# Reading a heme NO-binding domain, one side chain at a time

A methionine lies on a strand of the heme NO-binding domain-containing protein from Pseudoalteromonas, with a second methionine right beside it and a valine next in line. This greasy stretch, together with nearby helices bearing both nonpolar and charged side chains, forms the site for a 72-residue helical minibinder.

The target sequence: MKGVIFQSLEGLVLTHRDMACWNQLLAKNAPKDRAYVSVNNYPDQELNALVSDICIELQLSRAKVLNQFGRYLFNYFMKHYSVVVGHYSHFEALILNIDSVIHKEVSKLYQNTNLPTMDCMMVCPGHIVMHYQSPRQLCFLAEGLIYGAGEYFLMDVTIEHEQCLLREDERCTLNIYYQPAK

The starting binder: MLTEEEFETLERFHLGELSEEERKEAIRGGPYMKLNLEAHEKKQDIRGPMSPEKQKRIFKELREAWEKARAQ

The two are predicted to dock like this:
Amino acid sequence: MKGVIFQSLEGLVLTHRDMACWNQLLAKNAPKDRAYVSVNNYPDQELNALVSDICIELQLSRAKVLNQFGRYLFNYFMKHYSVVVGHYSHFEALILNIDSVIHKEVSKLYQNTNLPTMDCMMVCPGHIVMHYQSPRQLCFLAEGLIYGAGEYFLMDVTIEHEQCLLREDERCTLNIYYQPAK
Amino acid sequence: MLTEEEFETLERFHLGELSEEERKEAIRGGPYMKLNLEAHEKKQDIRGPMSPEKQKRIFKELREAWEKARAQ
């Protein structure tokens, strides 16, 4: 998992708690003197341990923590990758092209990647179907990113999961319903 | 809503089975086809074509979701 993901997770904790809380989470779940560098890889187990203890700290389910984390991470991408995301003028354009965005722009920064596969189809106005596949068990994080995109484009978004197969790869079908926010 | 013909056109495009004239006609057919075809075309340009086995699996799952949405 890339260090930028852990830096975003620190940011989420700071919105709910403080740096002392984050340092205690690190002391329990990371090696001594851990410093997350955006472009470096760190163990997925370390992320999972931090997320688990954040769930306990915030008294929230893993799905809810990952959703909030995804919303935070989307704002981080807008701030640091705004040129890429800013090419898309509306929600549908971004979501239908999200696999291309990730694999074109993110792959330039990574030498060794396990990037998710996202195959999308707009079945009608207000309904996009996404087939999500990844070796990581982070479909709720992807869901949070879509919610964050909805907030950015002033859309009310509802997401229904139809199928989550958790074997070697996580495979989910996401039904993404959206309409302009009031 | 995508029609059955429109869904099959997207599948044929992904398999490389559409002529340039068929693609242009599908894009003129409506905003749903244009957005879907342009997104799939860009994905193929960046990622390359997917394997036939992976394609069949993904389109089976997308068809199931699309059929469920039509029934509502």

All structures and outcomes here are model predictions, untested at the bench. Each mutant is built from the best design so far, called the parent, and compared with it. Substitutions are always in the binder.

## Helix 3, from Y88 to P125

K42W puts tryptophan in place of a helix 3 lysine that hydrogen-bonds to the target's Y88. The modelled interaction gets much weaker, and the lysine stays. No reliable bound arrangement emerges, so there are no new contacts to inspect. A bulky, largely nonpolar ring may be a poor replacement for a flexible chain with a polar tip.

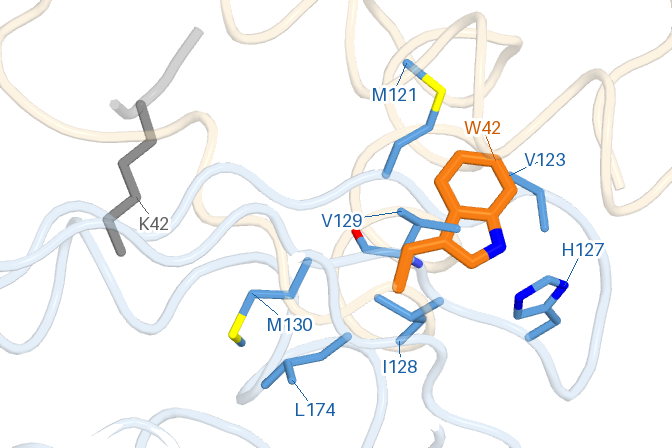
K42W laid onto the parent's pose near target M121, V123 and V129, with the old side chain gray, the new one orange and target residues blue. Dashes in these pictures mark polar contacts in a single prediction; the description keeps to bonds found in a majority of the models.

Y32A trims a tyrosine on the same helix that rests against the target's C124 and P125. This is predicted to improve binding, and the mutant becomes the parent. The alanine only grazes the target's M122, so its own contacts hardly explain the gain. Perhaps the tyrosine ring crowds this end of the strand, and removing it lets the binder settle.

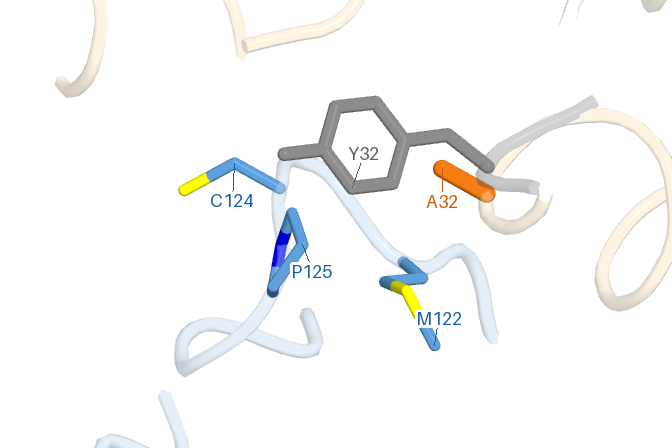
Y32A beside target M122, C124 and P125.

## The D99 and H103 patch, and the strand next door

R47F+A69K changes two distant positions. The binder's R47 forms a salt bridge with target D99 and both hydrogen-bonds to and leans on H103, while A69, on helix 4, just brushes target V123 and H127. Together the substitutions are expected to hurt, and neither is kept.

F47 lies against the target's D99, S100 and H103 without any polar bond, and K69 makes only glancing contacts. Elsewhere, binder K54 gains a salt bridge to target D119, and binder L2 leaves target M121. Stripping D99 and H103 of their polar partner is a plausible cost, though the effect cannot be separated from that of A69K.

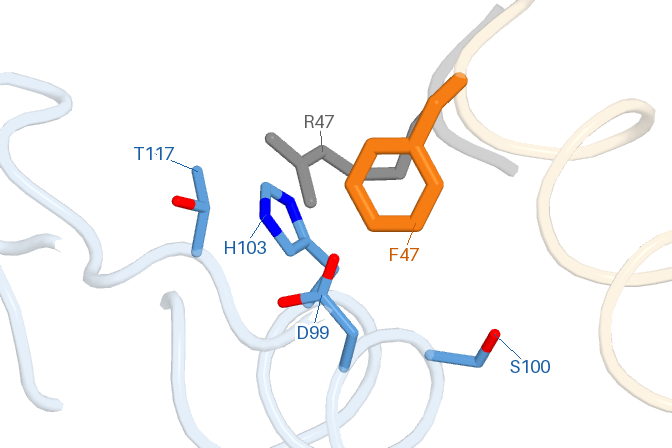
R47F among target D99, S100, H103 and T117.

N36L replaces an asparagine that sits against target M122 and hydrogen-bonds to its backbone. Predicted binding falls sharply, so the parent stands. The leucine does reach the target's L96, M121 and M122, and binder L35 picks up target A93, but the binder's M1 and L2 lose contacts with V123 and M121 on the strand. Leucine cannot satisfy a backbone polar group, and its extra bulk may shift the binder. Nonpolar neighbors evidently do not guarantee that a nonpolar residue will suit.

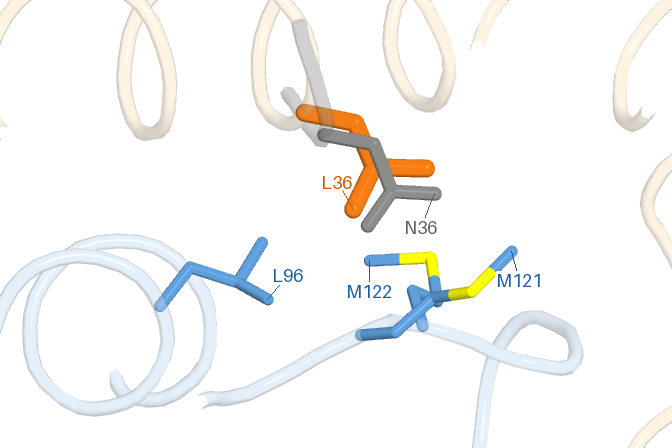
N36L next to target L96, M121 and M122.

One position earlier, L35V shortens a leucine that also contacts target M122. The modelled interaction weakens, and leucine is retained. Valine still touches M122 and adds target L96, so the contacts offer no clear explanation. Its shorter reach, or the poorer fit of a beta-branched residue in a helix, could be responsible.

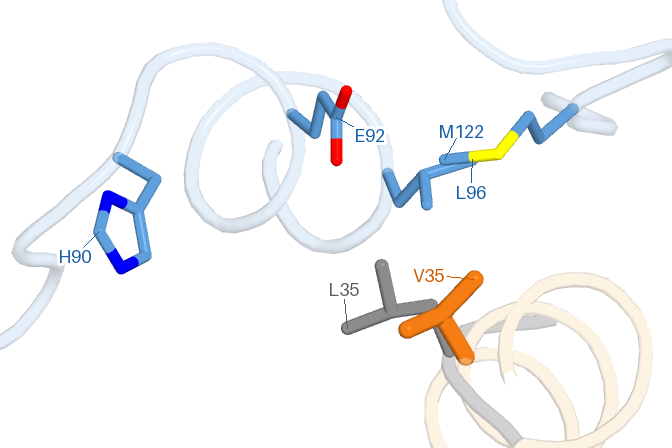
L35V with target H90, E92, L96 and M122.

R47Y returns to the arginine that pairs with target D99 and bonds to H103. Predicted binding is essentially unchanged, and the parent keeps its arginine. Tyrosine lies against both target residues and hydrogen-bonds to both. Alongside the phenylalanine mutant, this suggests that a ring is acceptable here if it carries a polar group, and that a positive charge is not required.

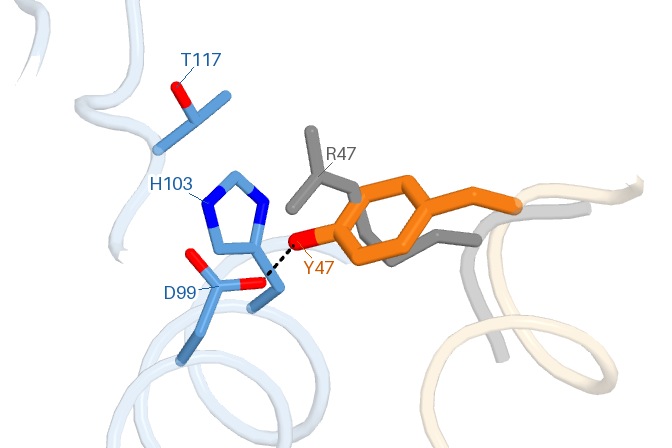
R47Y facing target D99, H103 and T117.

## The two termini and the M122 strand

Q72R alters the binder's last residue, a glutamine in faint contact with target Y177. It makes no appreciable difference to the modelled interaction and is not carried forward. The arginine finds no lasting partner, as might be expected for a mobile chain end at the fringe of the site.

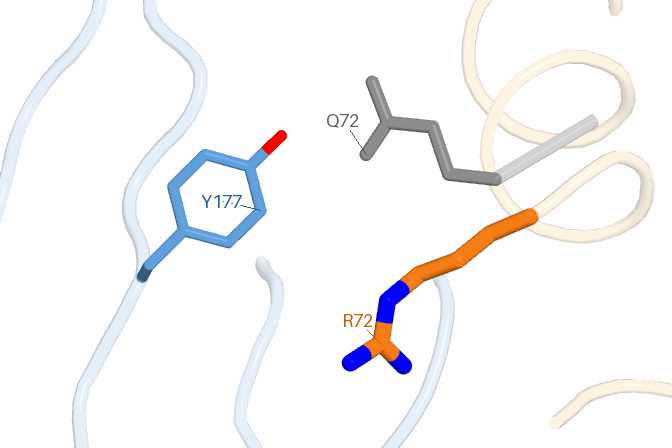
Q72R near target Y177.

N36P puts proline at the asparagine that bonds to the backbone of target M122. It is predicted to impair binding severely, and the asparagine remains. The model cannot place this mutant with confidence. Proline offers no hydrogen-bond donor and tends to disrupt a helix, so it probably disturbs both the local contact and helix 3 itself.

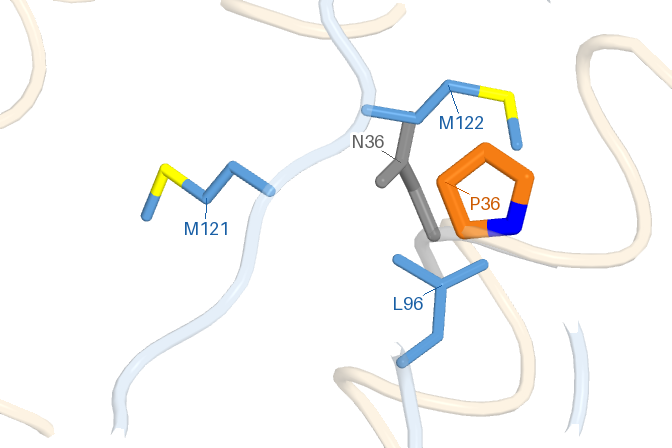
N36P beside target L96, M121 and M122.

L2F enlarges a leucine in the binder's N-terminal loop, which touches target M121 and makes a backbone-to-backbone hydrogen bond with V123. The modelled interaction gets stronger, and L2F joins Y32A in the parent.

The phenylalanine lies along the target's M122, V123 and C124, and the backbone bond is no longer seen. Other contacts rearrange too. The binder's H14, A32 and M50 meet target M121, P125 and D119 respectively, while its F7 and L10 leave M121 and its M1 leaves V123. A broad, flat ring probably covers this nonpolar stretch better than leucine, although the wider repositioning may contribute.

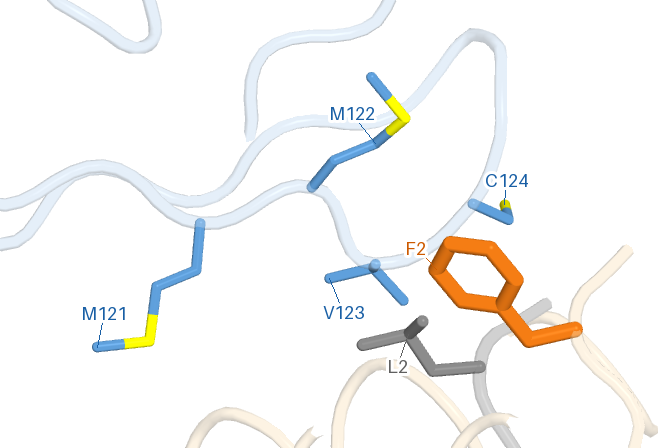
L2F along target M121, M122, V123 and C124.

## The P125 turn and the V123 face

A32I+A65L enlarges two alanines: binder A32, now against target P125, and A65 on helix 4, against target V123. The pair is expected to help, and both substitutions enter the parent.

L65 spans the target's V123 and V129, whereas I32 only skims E92, M122 and P125. Binder L35 now nestles against target E92, A93 and L96. Meanwhile the binder's H14 and W66 lose their contacts with M121 and V123, and its N36 loses the hydrogen bond to M122, so that bond is apparently dispensable in this setting. Leucine filling space over the valines is an appealing explanation, but neither substitution is tried alone, and the credit belongs to the pair.

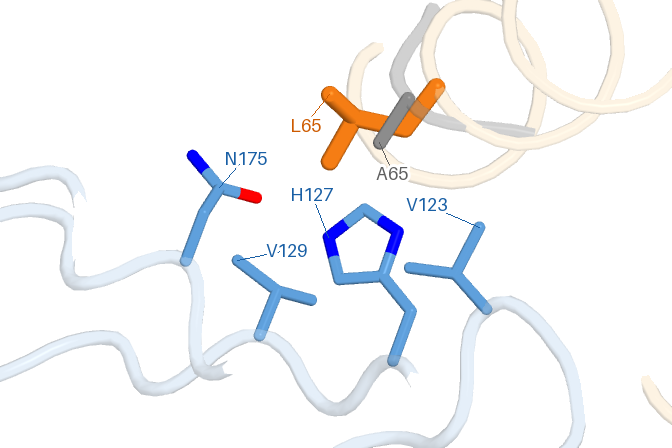
A65L with target V123, H127, V129 and N175.

## The Y88 rim and helix 1

K42E reverses the charge of the lysine that bonds to target Y88. The prediction comes out about even, and the parent is unchanged. Glutamate forms a salt bridge with target K104 instead, while binder R47 loses its hydrogen bond to H103. This rim seems able to supply a partner for either charge.

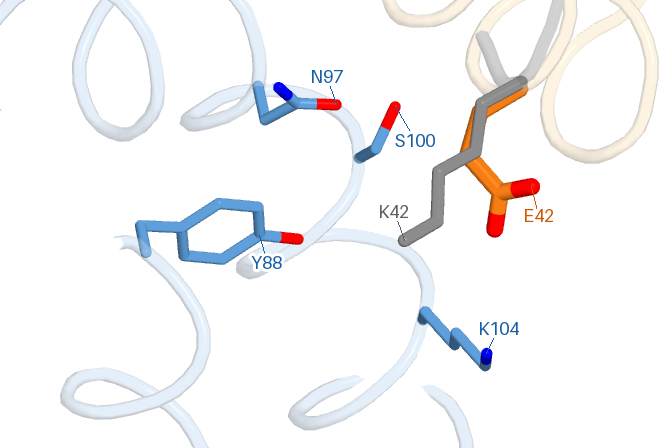
K42E among target Y88, N97, S100 and K104.

F13H swaps a helix 1 phenylalanine that has no consistent contact with the target. The predicted damage to binding is large, and phenylalanine stays. No dependable complex is obtained, and interface contacts cannot account for that. F13 may help hold the binder's helices together, a job that the smaller, more polar histidine could do poorly.

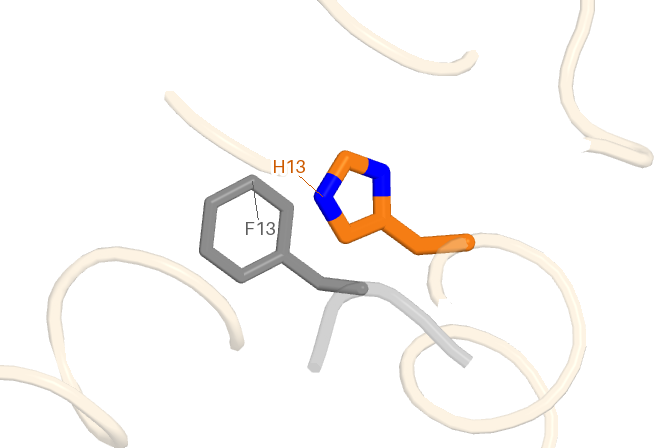
F13H laid onto the parent's pose, with no target residue close enough to be drawn.

K42L tries leucine in place of the lysine bonded to target Y88. The modelled interaction becomes far weaker, and the mutant is set aside. As with tryptophan, the binder has no convincing placement. Since lysine and glutamate both serve while two hydrophobic residues do not, position 42 appears to need a polar, perhaps charged, tip.

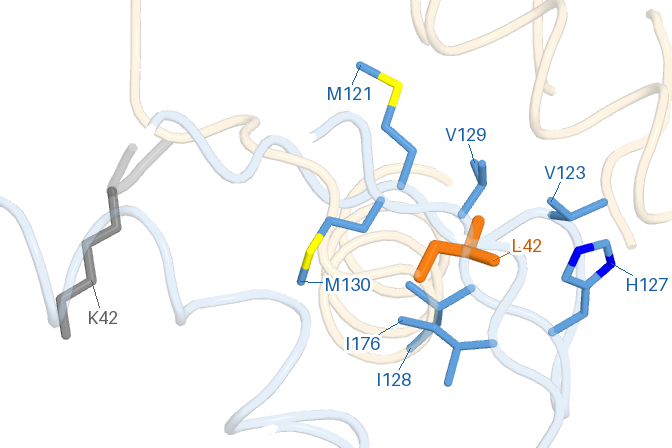
K42L laid onto the parent's pose near target M121, V123 and V129.

## L96 and the C124 end of the strand

A39T+A69L enlarges binder A39, which sits against target L96, and A69, which lightly touches target C124. The combination is expected to hurt badly, and both alanines are kept. The complex is too uncertain to read contacts from. Threonine may be too large or too polar for the spot against L96, but the leucine could also be at fault.

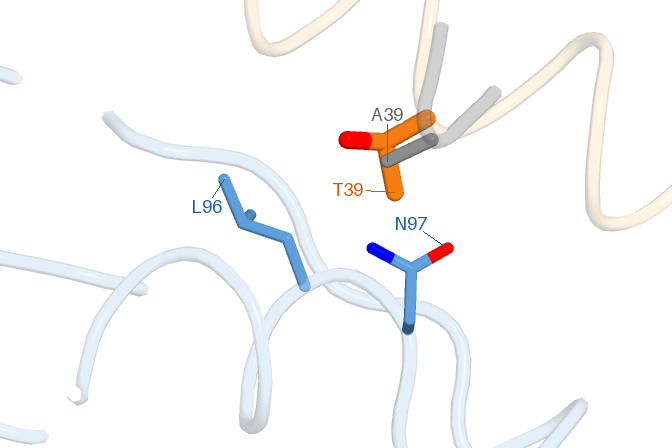
A39T next to target L96 and N97.

F2Y adds a hydroxyl to the ring that covers target M122, V123, C124 and P125. This is predicted to impair binding, so phenylalanine is retained. Tyrosine holds on to V123 and C124 but loses M122 and P125. The hydroxyl probably sits awkwardly on this nonpolar surface and displaces the ring.

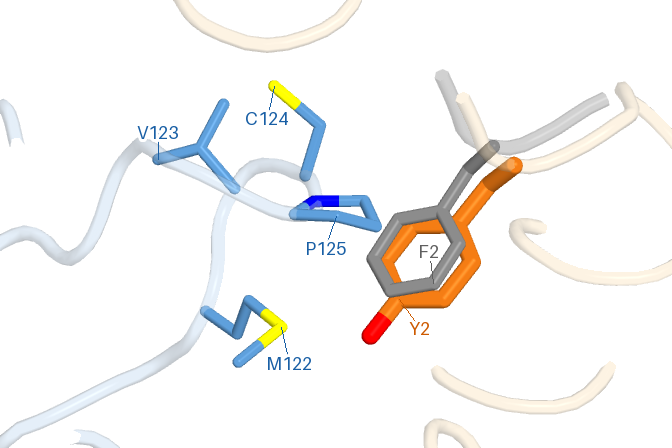
F2Y against target M122, V123, C124 and P125.

## The whole interface

The best design overall carries L2F+Y32I+A65L relative to the start, with position 32 passing through alanine on the way. Its interface is modelled with confidence, and its predicted binding is far better than that of the starting binder.

The final binder: MFTEEEFETLERFHLGELSEEERKEAIRGGPIMKLNLEAHEKKQDIRGPMSPEKQKRIFKELRELWEKARAQ

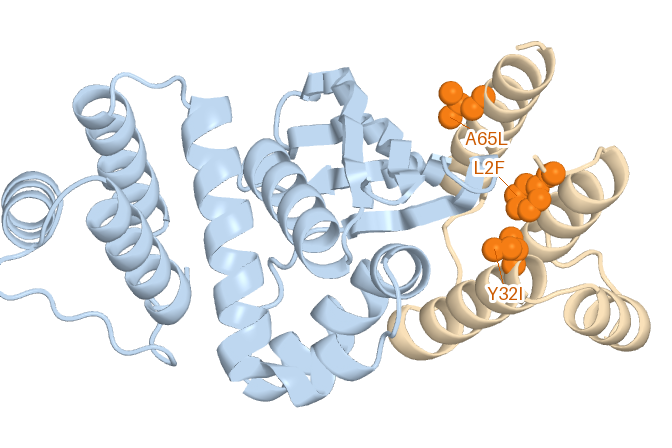
The final complex, with the target pale blue, the binder pale orange and the side chains that differ from the start as orange spheres.

The predictions favor nonpolar cover for the target's strand from M121 to C124 and the adjoining P125. Binder position 2 does best with phenylalanine, ahead of leucine or tyrosine. On helix 4, the binder's I58, F59, L62 and L65 together cover target M121, V123 and V129, though only L65 is put to the test, and only in a pair.

On helix 3, the models prefer leucine to valine at 35, facing target E92, A93 and L96, and asparagine to leucine or proline at 36, against M122. Alanine is the cautious choice at 39. At 32, the better designs have alanine or isoleucine in place of tyrosine.

Around this core, the predictions favor polar partners: lysine or glutamate at 42 for target Y88 or K104, and arginine or tyrosine at 47 for target D99 and H103. The binder's K43 and K54 also pair with target D119, although neither is varied. The changes to avoid are hydrophobic residues at 42, probably a ring with no polar group at 47, and histidine in place of F13, which seems to matter even from outside the interface.